# Design review: a minibinder for an ECF-subfamily sigma-70 factor from Geodermatophilus

The site poses a mixed chemical problem. Its floor is a set of strands carrying leucine, phenylalanine and alanine, which favor nonpolar cover, but glutamates sit among them and cannot be buried cheaply without a partner. The surrounding loops add aspartates, glycines and prolines. A binder therefore has to cover greasy surface and answer negative charge within the same small footprint.

The target is an RNA polymerase sigma-70 factor of the ECF subfamily, from Geodermatophilus sp. DSM 45219; the sequence may be one domain of it. Structures and outcomes alike are computed, not measured: each verdict on binding is a prediction drawn from a modelled interface.

Target sequence: MTAAPRALTAAEAGVLAALLTVDFPGVEALREQARTVRAAPGCECGCGTIDLHPAGGPPAGVRDRVPVEATVVGPAGEPVGLLLLFVDDGRLSALEVAPLGDLPLAMPPPDRVTDVAASDPGAVGR

Starting binder, 63 residues: GLRVFRYFYNYLKPRAKKSGGKVKLSENTKNRLRRYLYYYKGYEDDEEEREQKEYIIKILKNQ

Predicted complex (target, then binder):
């Protein structure tokens, strides 16, 4: 049978919270969804990517599939990966860890997450 | 545009120039780039992002 969704780890919850600190249209609904969201494995590549399964909260008025991105840094402050928050049909759907190098990258601790920003900051700055 | 396309574009382009267009990518990196191109919508009216995506596709075809 498919694995049941599980609670987020402390790192996963912290990263999601960090990404959702950004203000953009629809973020309040996503923050509500995050209160109950559960995780499932997101890929077979060995990276920390997880699928997200919110159990509550209203659908968000988010148009973009990837409303928020961030950079993952290594111990020396060098970029080692990217984080992408996916939203499908107004609901949190995945938290992707995208390594910049060849090695898999686990979900980082939140203190290694930097440059959190909306992927399209309301088109105002474009 | 999405950072993922900008970062890989900026990673690949100088390396391709130095090696005469020959950039060897691991299978893991190739699979990740293909997934990003397939699943990420990005911003259709962003010319720079479109160019970045097209360049990445070109590099993948030359593997």

In the starting model, the binder's first helix laid Val4, Tyr7 and Phe8 over target Leu82 and Leu100, while Arg3 met target Glu69, Thr71 and Asp115. The second helix placed Arg35 and Tyr40 at target Glu96 and Tyr36 on target Ala98. Ser26, Asn28 and Thr29 gathered around target Asp102. This design was the first template, and each candidate below is compared with the template of its moment.

1. The first candidate carried Y36Q. Tyr36, on the second helix, rested its ring on target Ala98. My guess is that Y36Q weakens binding, a plain predicted loss, so the template stayed as it was. The model could not place Gln36 with confidence, so no new contact can be described. A likely reason is that glutamine is polar and has no aromatic ring to cover this nonpolar spot.

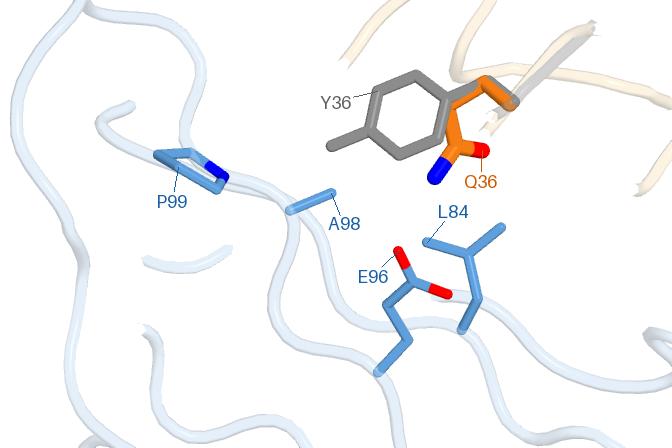
Close-up of Y36Q laid onto the earlier design's pose, with the old side chain gray, the new one orange and target residues Leu84, Glu96, Ala98 and Pro99 blue. Each close-up shows one of several predicted models, with close polar atoms joined by dashes; some don't hold up in repeat predictions, and the text doesn't count them.

2. The next edit was Y40R, also on the second helix. Tyr40 packed on target Leu84, Phe86 and Glu96 and hydrogen-bonded to Glu96. Y40R appears to have no real effect on predicted binding, and the template was kept. The binder shifted in the model: Arg40 formed a salt bridge with target Asp64 and lay on Val66, while Arg35 and Tyr36 moved onto Phe86. In exchange, Phe8 left Leu100, and Ser26 and Asn28 lost their hydrogen bonds to Asp102. The new charge pairing may roughly have paid for the lost contacts.

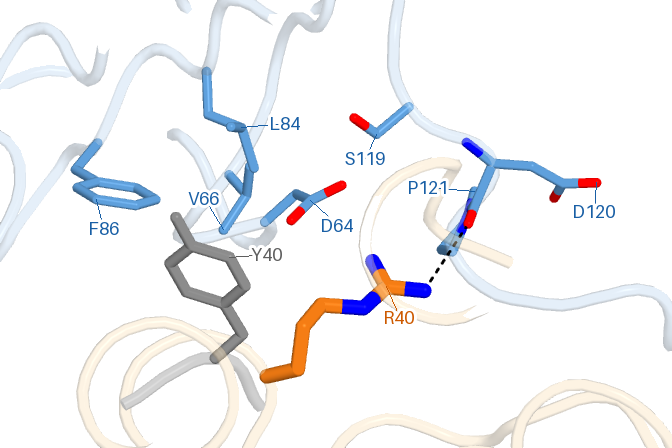
Close-up of Y40R with target residues Asp64, Val66, Leu84, Phe86, Ser119, Asp120 and Pro121.

3. Position 36 came up again with Y36W, replacing the same tyrosine on target Ala98. With Y36W in place, predicted binding to the target is weaker than for the template, again by a plain margin, and the edit was not kept. Trp36 had no confident placement. Tryptophan keeps an aromatic ring but is larger and lacks tyrosine's hydroxyl, so size or the missing hydroxyl may be the trouble.

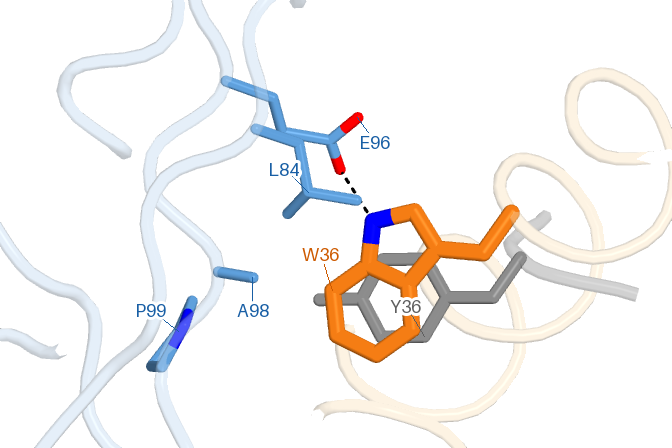
Close-up of Y36W with target residues Leu84, Glu96, Ala98 and Pro99.

4. This candidate joined three edits, V4A/R32V/Y40R. Val4 packed on target Leu82; Arg32 packed on Pro99 and its side chain hydrogen-bonded to the backbone of Gly101; Tyr40 covered Leu84, Phe86 and Glu96 as before. The way I see it, V4A/R32V/Y40R is a plain loss for predicted binding, and the template stood. None of the three new side chains was placed confidently. Y40R alone had been about neutral, so the loss probably involves V4A, R32V or their combination, and nothing here separates them.

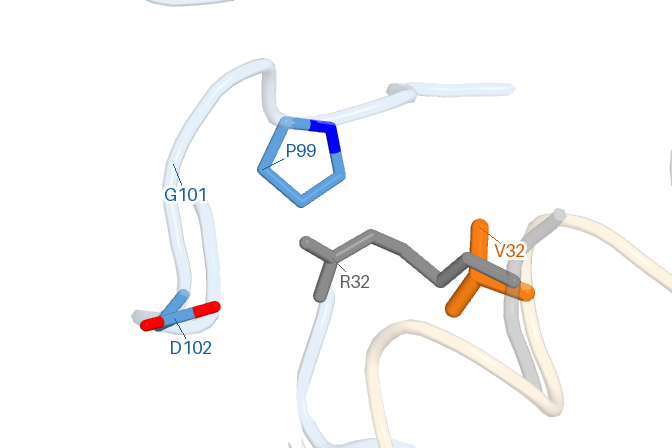
Close-up of R32V laid onto the earlier design's pose, with target residues Pro99, Gly101 and Asp102.

5. Y39F removed a single hydroxyl from the second helix. Tyr39's recorded contact was a hydrogen bond from its backbone to target Arg65. Once Y39F is introduced, the binder becomes a tighter one by prediction, a plain gain, and Y39F was carried forward into the template. The pose shifted, and Phe39 now packed on target Arg65 and Phe86. Tyr7 gained Thr71 but left Leu100, Phe8 reached Leu82, and Tyr11 reached Leu100; the hydrogen bonds from Ser26 and Asn28 to Asp102 were lost. Phenylalanine is less polar than tyrosine, which probably suits a place beside Phe86.

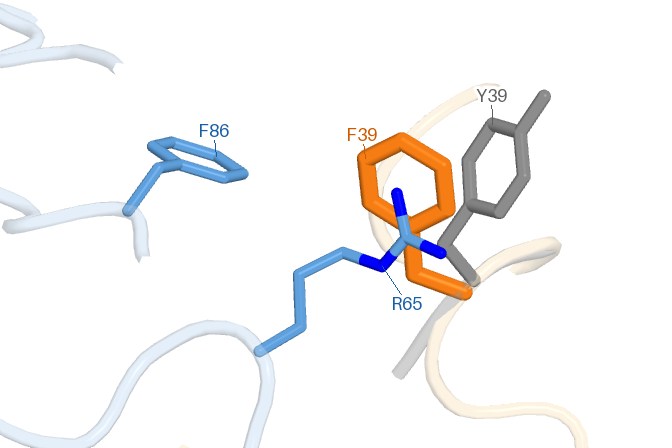
Close-up of Y39F, the old binder laid onto the new pose, with target residues Arg65 and Phe86.

6. On the template with Phe39, the next edit was S26A, in the loop before the second helix. Ser26 made only slight contact with target Asp102. My guess is that S26A weakens binding, a plain predicted loss, and the serine stayed. Ala26 had no confident placement. With so little contact to lose, the model does not really explain the result.

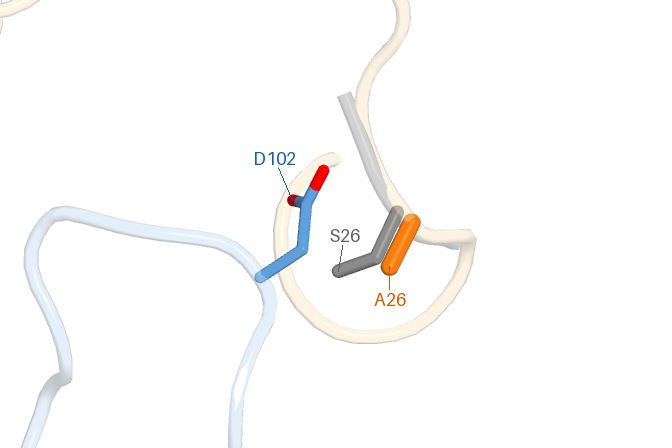
Close-up of S26A with target residue Asp102.

7. E44R reversed a charge in the loop after the second helix, where Glu44 had no steady contact with the target. E44R appears to impair predicted binding, plainly, and the template was unchanged. Yet Arg44 packed on target Asp64, Ser119 and Asp120 and formed salt bridges with both aspartates. Arg32 did lose its packing on Pro99, but the contacts as a whole do not account for a loss.

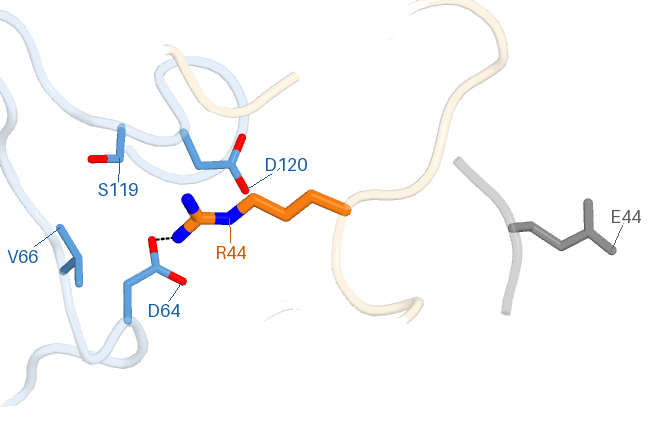
Close-up of E44R, the old binder laid onto the new pose, with target residues Asp64, Val66, Ser119 and Asp120.

8. Y40W returned to position 40. In the shifted pose, Tyr40 packed on target Val66, and its side chain hydrogen-bonded to that residue's backbone. With Y40W in place, predicted binding is about the same as for the template, which was kept. Trp40 still packed on Val66 but lost the hydrogen bond. The larger nonpolar ring may offset that loss.

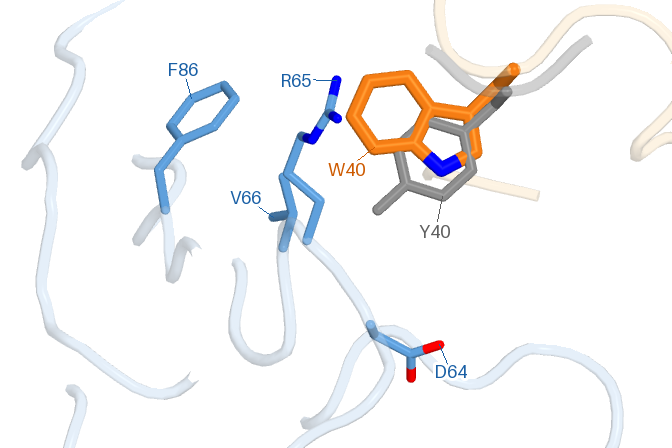
Close-up of Y40W with target residues Asp64, Arg65, Val66 and Phe86.

9. Three loop edits arrived together as L2V/E44Q/D45S. Leu2, near the start of the binder, packed on target Val66 and Glu69; Glu44 had no steady contact, and Asp45 only grazed Ala123. The way I see it, L2V/E44Q/D45S is a loss for predicted binding, of plain size, and none of it was carried forward. Val2 kept only a light touch on Glu69, Gln44 brushed Gly122 and Ala123, and Ser45 met nothing steadily, although Tyr7 regained Leu100. Valine is smaller than leucine, so lost packing at position 2 may contribute, but the edits were not tested apart.

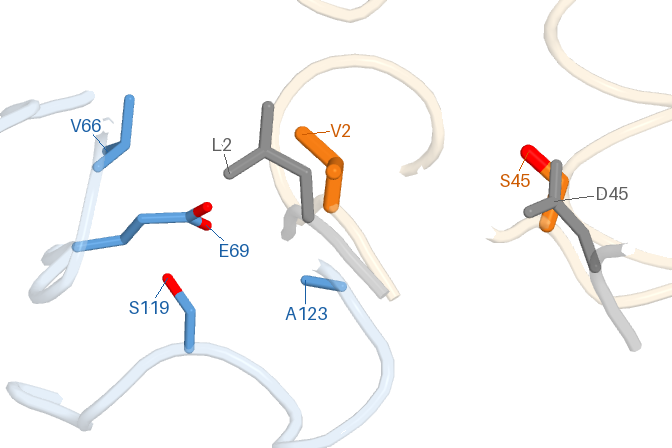
Close-up of L2V and D45S with target residues Val66, Glu69, Ser119 and Ala123.

10. Y11E altered the first helix, where Tyr11 packed on target Leu100 and Gly101. Once Y11E is introduced, the binder becomes a much weaker one by prediction, and the template kept its tyrosine. Glu11 could not be placed confidently. The probable reason is that a charged side chain is a poor substitute for an aromatic ring against leucine.

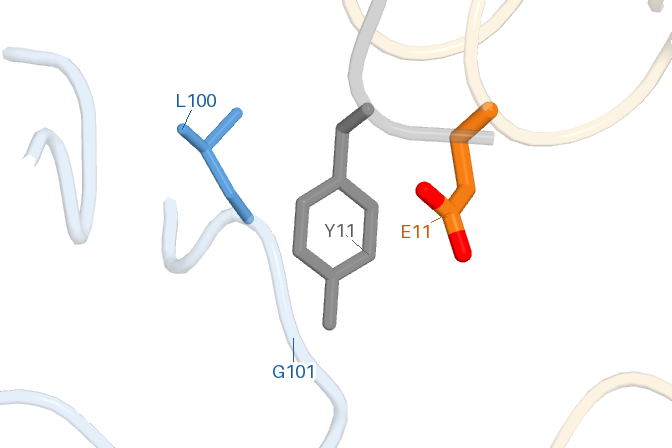
Close-up of Y11E with target residues Leu100 and Gly101.

11. The next candidate combined L2T/N28Q/E44R. Leu2 packed on target Val66 and Glu69, Asn28 packed on Cys45, and Glu44 had no steady contact. My guess is that L2T/N28Q/E44R strengthens binding, by a large predicted margin, and all three edits entered the template. Thr2 now hydrogen-bonded to Glu69, Gln28 touched Cys45 lightly, and Arg44 shared a backbone-to-backbone hydrogen bond with Pro121 while packing on Gly122 and Val124. Elsewhere, Gly1 paired with Asp120 through backbones, Arg3 gained a salt bridge with Glu69, and Tyr7 reached Leu100; Val4 lost its backbone hydrogen bond to Glu69, and Arg32 its salt bridge with Glu96. E44R alone had been a predicted loss on this same template, so the gain seems to need L2T, N28Q or the combination.

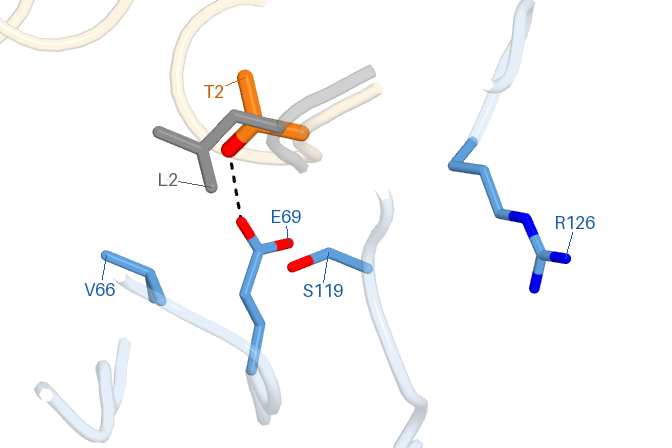
Close-up of L2T with target residues Val66, Glu69, Ser119 and Arg126.

12. R3Q/Y43E/E49A was tried on that new template. Arg3 held a salt bridge with target Glu69, hydrogen bonds to Thr71 and to the backbones of Glu69 and Asp115, and packing on Ala70 and Leu82. Tyr43 packed on Pro121, and the side chain of Glu49 hydrogen-bonded to the backbone of Gly125. R3Q/Y43E/E49A appears to impair predicted binding severely, and the template was retained. Gln3 kept Thr71 and Asp115 but not the salt bridge; Glu43 and Ala49 had no steady contact, and Gly1 lost its pairing with Asp120. Glutamine is neutral and cannot replace arginine's charge beside Glu69, though the three edits share the blame.

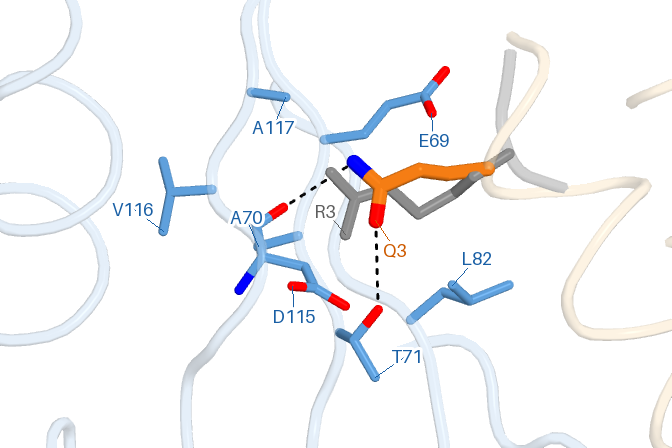
Close-up of R3Q with target residues Glu69, Ala70, Thr71, Leu82, Asp115, Val116 and Ala117.

13. Y36I tested position 36 on the current template, where Tyr36 packed on target Leu84, Glu96 and Ala98 and hydrogen-bonded to Glu96. With Y36I in place, predicted binding is far weaker than for the template, and the tyrosine remained. Ile36 kept only Leu84. Arg32 did pick up a salt bridge with Glu96, evidently without making up the difference. Isoleucine is nonpolar but has neither ring nor hydroxyl, which fits the contacts that vanished.

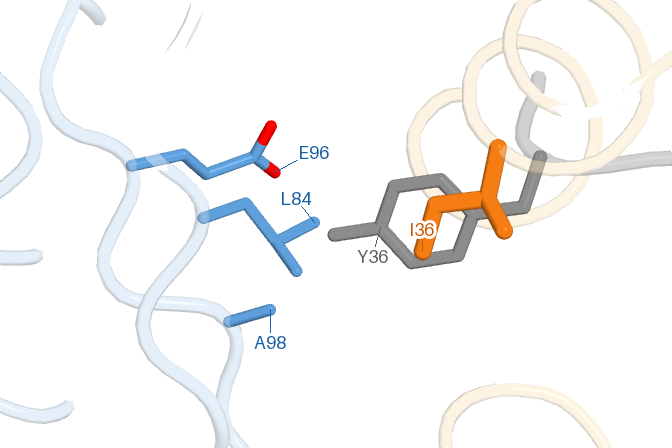
Close-up of Y36I with target residues Leu84, Glu96 and Ala98.

14. V4W enlarged a small side chain on the first helix, where Val4 packed on target Leu82 and Leu84. The way I see it, V4W is a large loss for predicted binding, and valine was kept. Trp4 held Leu82 but not Leu84. Phe8 also left Leu82, Arg32 left Ala98, and Gly1 lost its pairing with Asp120. Tryptophan is probably too bulky here and disturbs its neighbors.

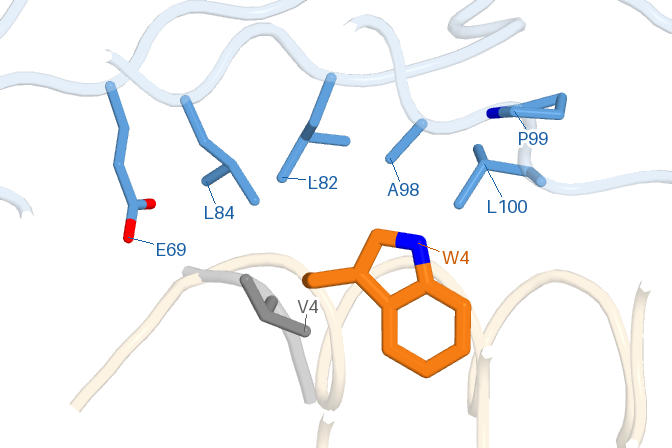
Close-up of V4W with target residues Glu69, Leu82, Leu84, Ala98, Pro99 and Leu100.

15. T2R replaced the threonine that hydrogen-bonded to target Glu69. Once T2R is introduced, the binder becomes a far weaker one by prediction, so Thr2 stayed. Arg2 had no confident placement. On charge alone, arginine near a glutamate looks reasonable, and the contacts do not explain the loss; Arg3, however, already paired with Glu69.

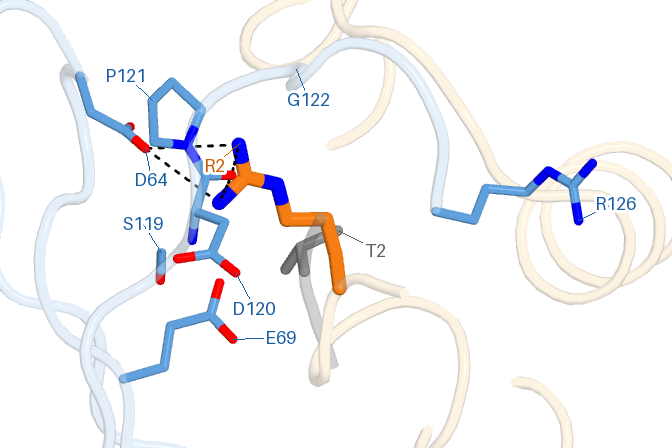
Close-up of T2R with target residues Asp64, Glu69, Ser119, Asp120, Pro121, Gly122 and Arg126.

16. F8L was a conservative-looking edit on the first helix, where Phe8 packed on target Leu82 and Leu100. My guess is that F8L weakens binding, and by a large predicted margin; the template did not change. Leu8 was not confidently placed. Leucine remains nonpolar but is smaller and lacks the aromatic ring, so it probably covers the two target leucines less well.

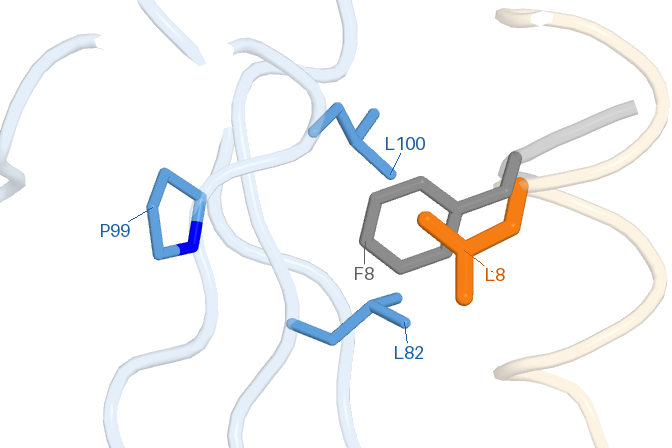
Close-up of F8L with target residues Leu82, Pro99 and Leu100.

17. S26A was tried again, now beside Gln28 instead of Asn28. Ser26 packed on target Asp102 and hydrogen-bonded to it. S26A appears to improve predicted binding, a plain gain this time, and it was carried forward. Ala26 still packed on Asp102 and hydrogen-bonded to it through its own backbone, while the side chain of Gln28 gained a hydrogen bond to the backbone of Asp102. That extra bond may be why the serine hydroxyl could be spared here and not earlier, but this is only an inference.

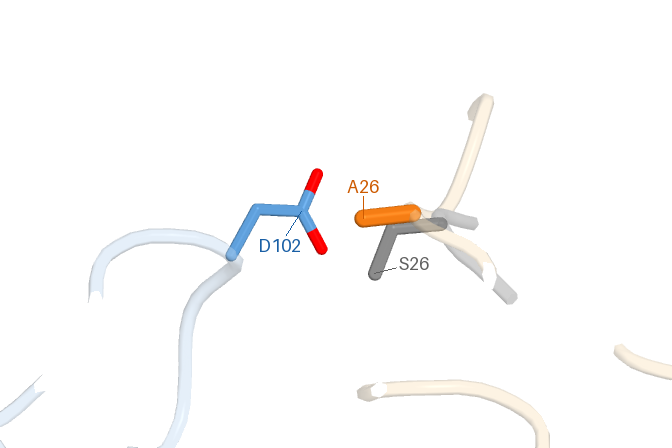
Close-up of S26A on the later template, with target residue Asp102.

18. Y7R/Y11L/F39H changed three aromatic residues at once. Tyr7 hydrogen-bonded to target Thr71 and packed on Thr71, Pro79 and Leu82; Tyr11 packed on Leu100 and Gly101; Phe39 packed on Arg65, Val66 and Phe86. With Y7R/Y11L/F39H in place, predicted binding is far weaker than for the template, which was left alone. None of the new side chains had a confident placement. The candidate gave up three aromatic rings that covered nonpolar surface, a likely cause, though the share of each edit is unknown.

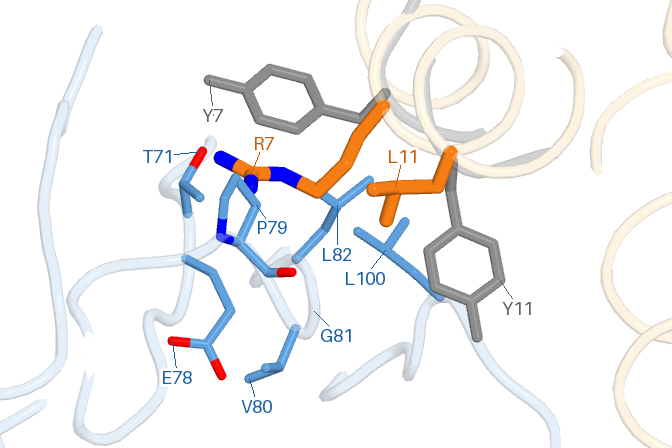
Close-up of Y7R and Y11L laid onto the earlier design's pose, with target residues Thr71, Glu78, Pro79, Val80, Gly81, Leu82 and Leu100.

The best design overall is therefore the template that carries L2T, S26A, N28Q, Y39F and E44R, and it is predicted to bind far better than the starting binder.

Final binder: GTRVFRYFYNYLKPRAKKSGGKVKLAEQTKNRLRRYLYFYKGYRDDEEEREQKEYIIKILKNQ

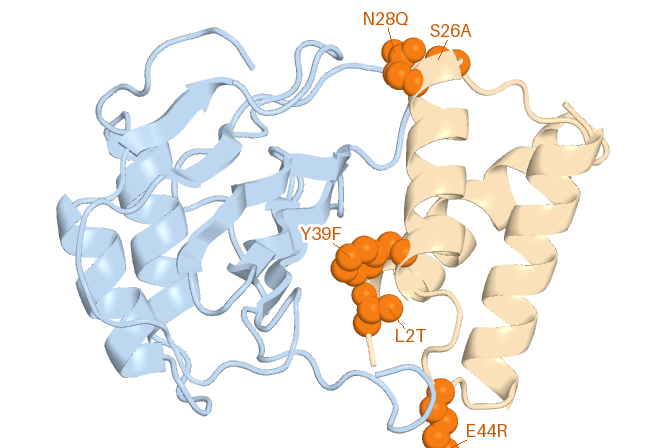
The whole final complex, target pale blue and binder pale orange, with the side chains that differ from the start as orange spheres.

What this target wants, as far as the predictions go, is aromatic cover over its nonpolar strands with polar or positive groups at the acids. The clearest case is position 36: tyrosine was favored over glutamine, tryptophan and isoleucine, and in the final model it both covers target Leu84 and Ala98 and hydrogen-bonds to Glu96. Phenylalanine is favored over leucine at position 8, against Leu82 and Leu100, and over tyrosine at position 39, near Phe86. Position 11 favors tyrosine on Leu100, and an acid there is best avoided. Tyr7 also looks worth keeping, though it was changed only alongside others.

Position 4 wants something compact and nonpolar such as valine; tryptophan appears too large, and alanine was tried only in a mixed candidate. Arg3 is the natural answer to Glu69 and Asp115, although its replacement was never isolated. Arg35, paired with Glu96, and Thr29, at Asp102, were never varied, so their value rests on contacts alone.

The loops call for more caution. Threonine at position 2 came in with a favored combination, whereas arginine there was predicted to cost a great deal. Arg44 was unfavorable alone yet part of that same combination, and Ala26 changed from loss to gain as the template changed, so both should be judged in context. Position 40 looks tolerant, with tyrosine, arginine and tryptophan predicted about equal, which leaves it free for other needs.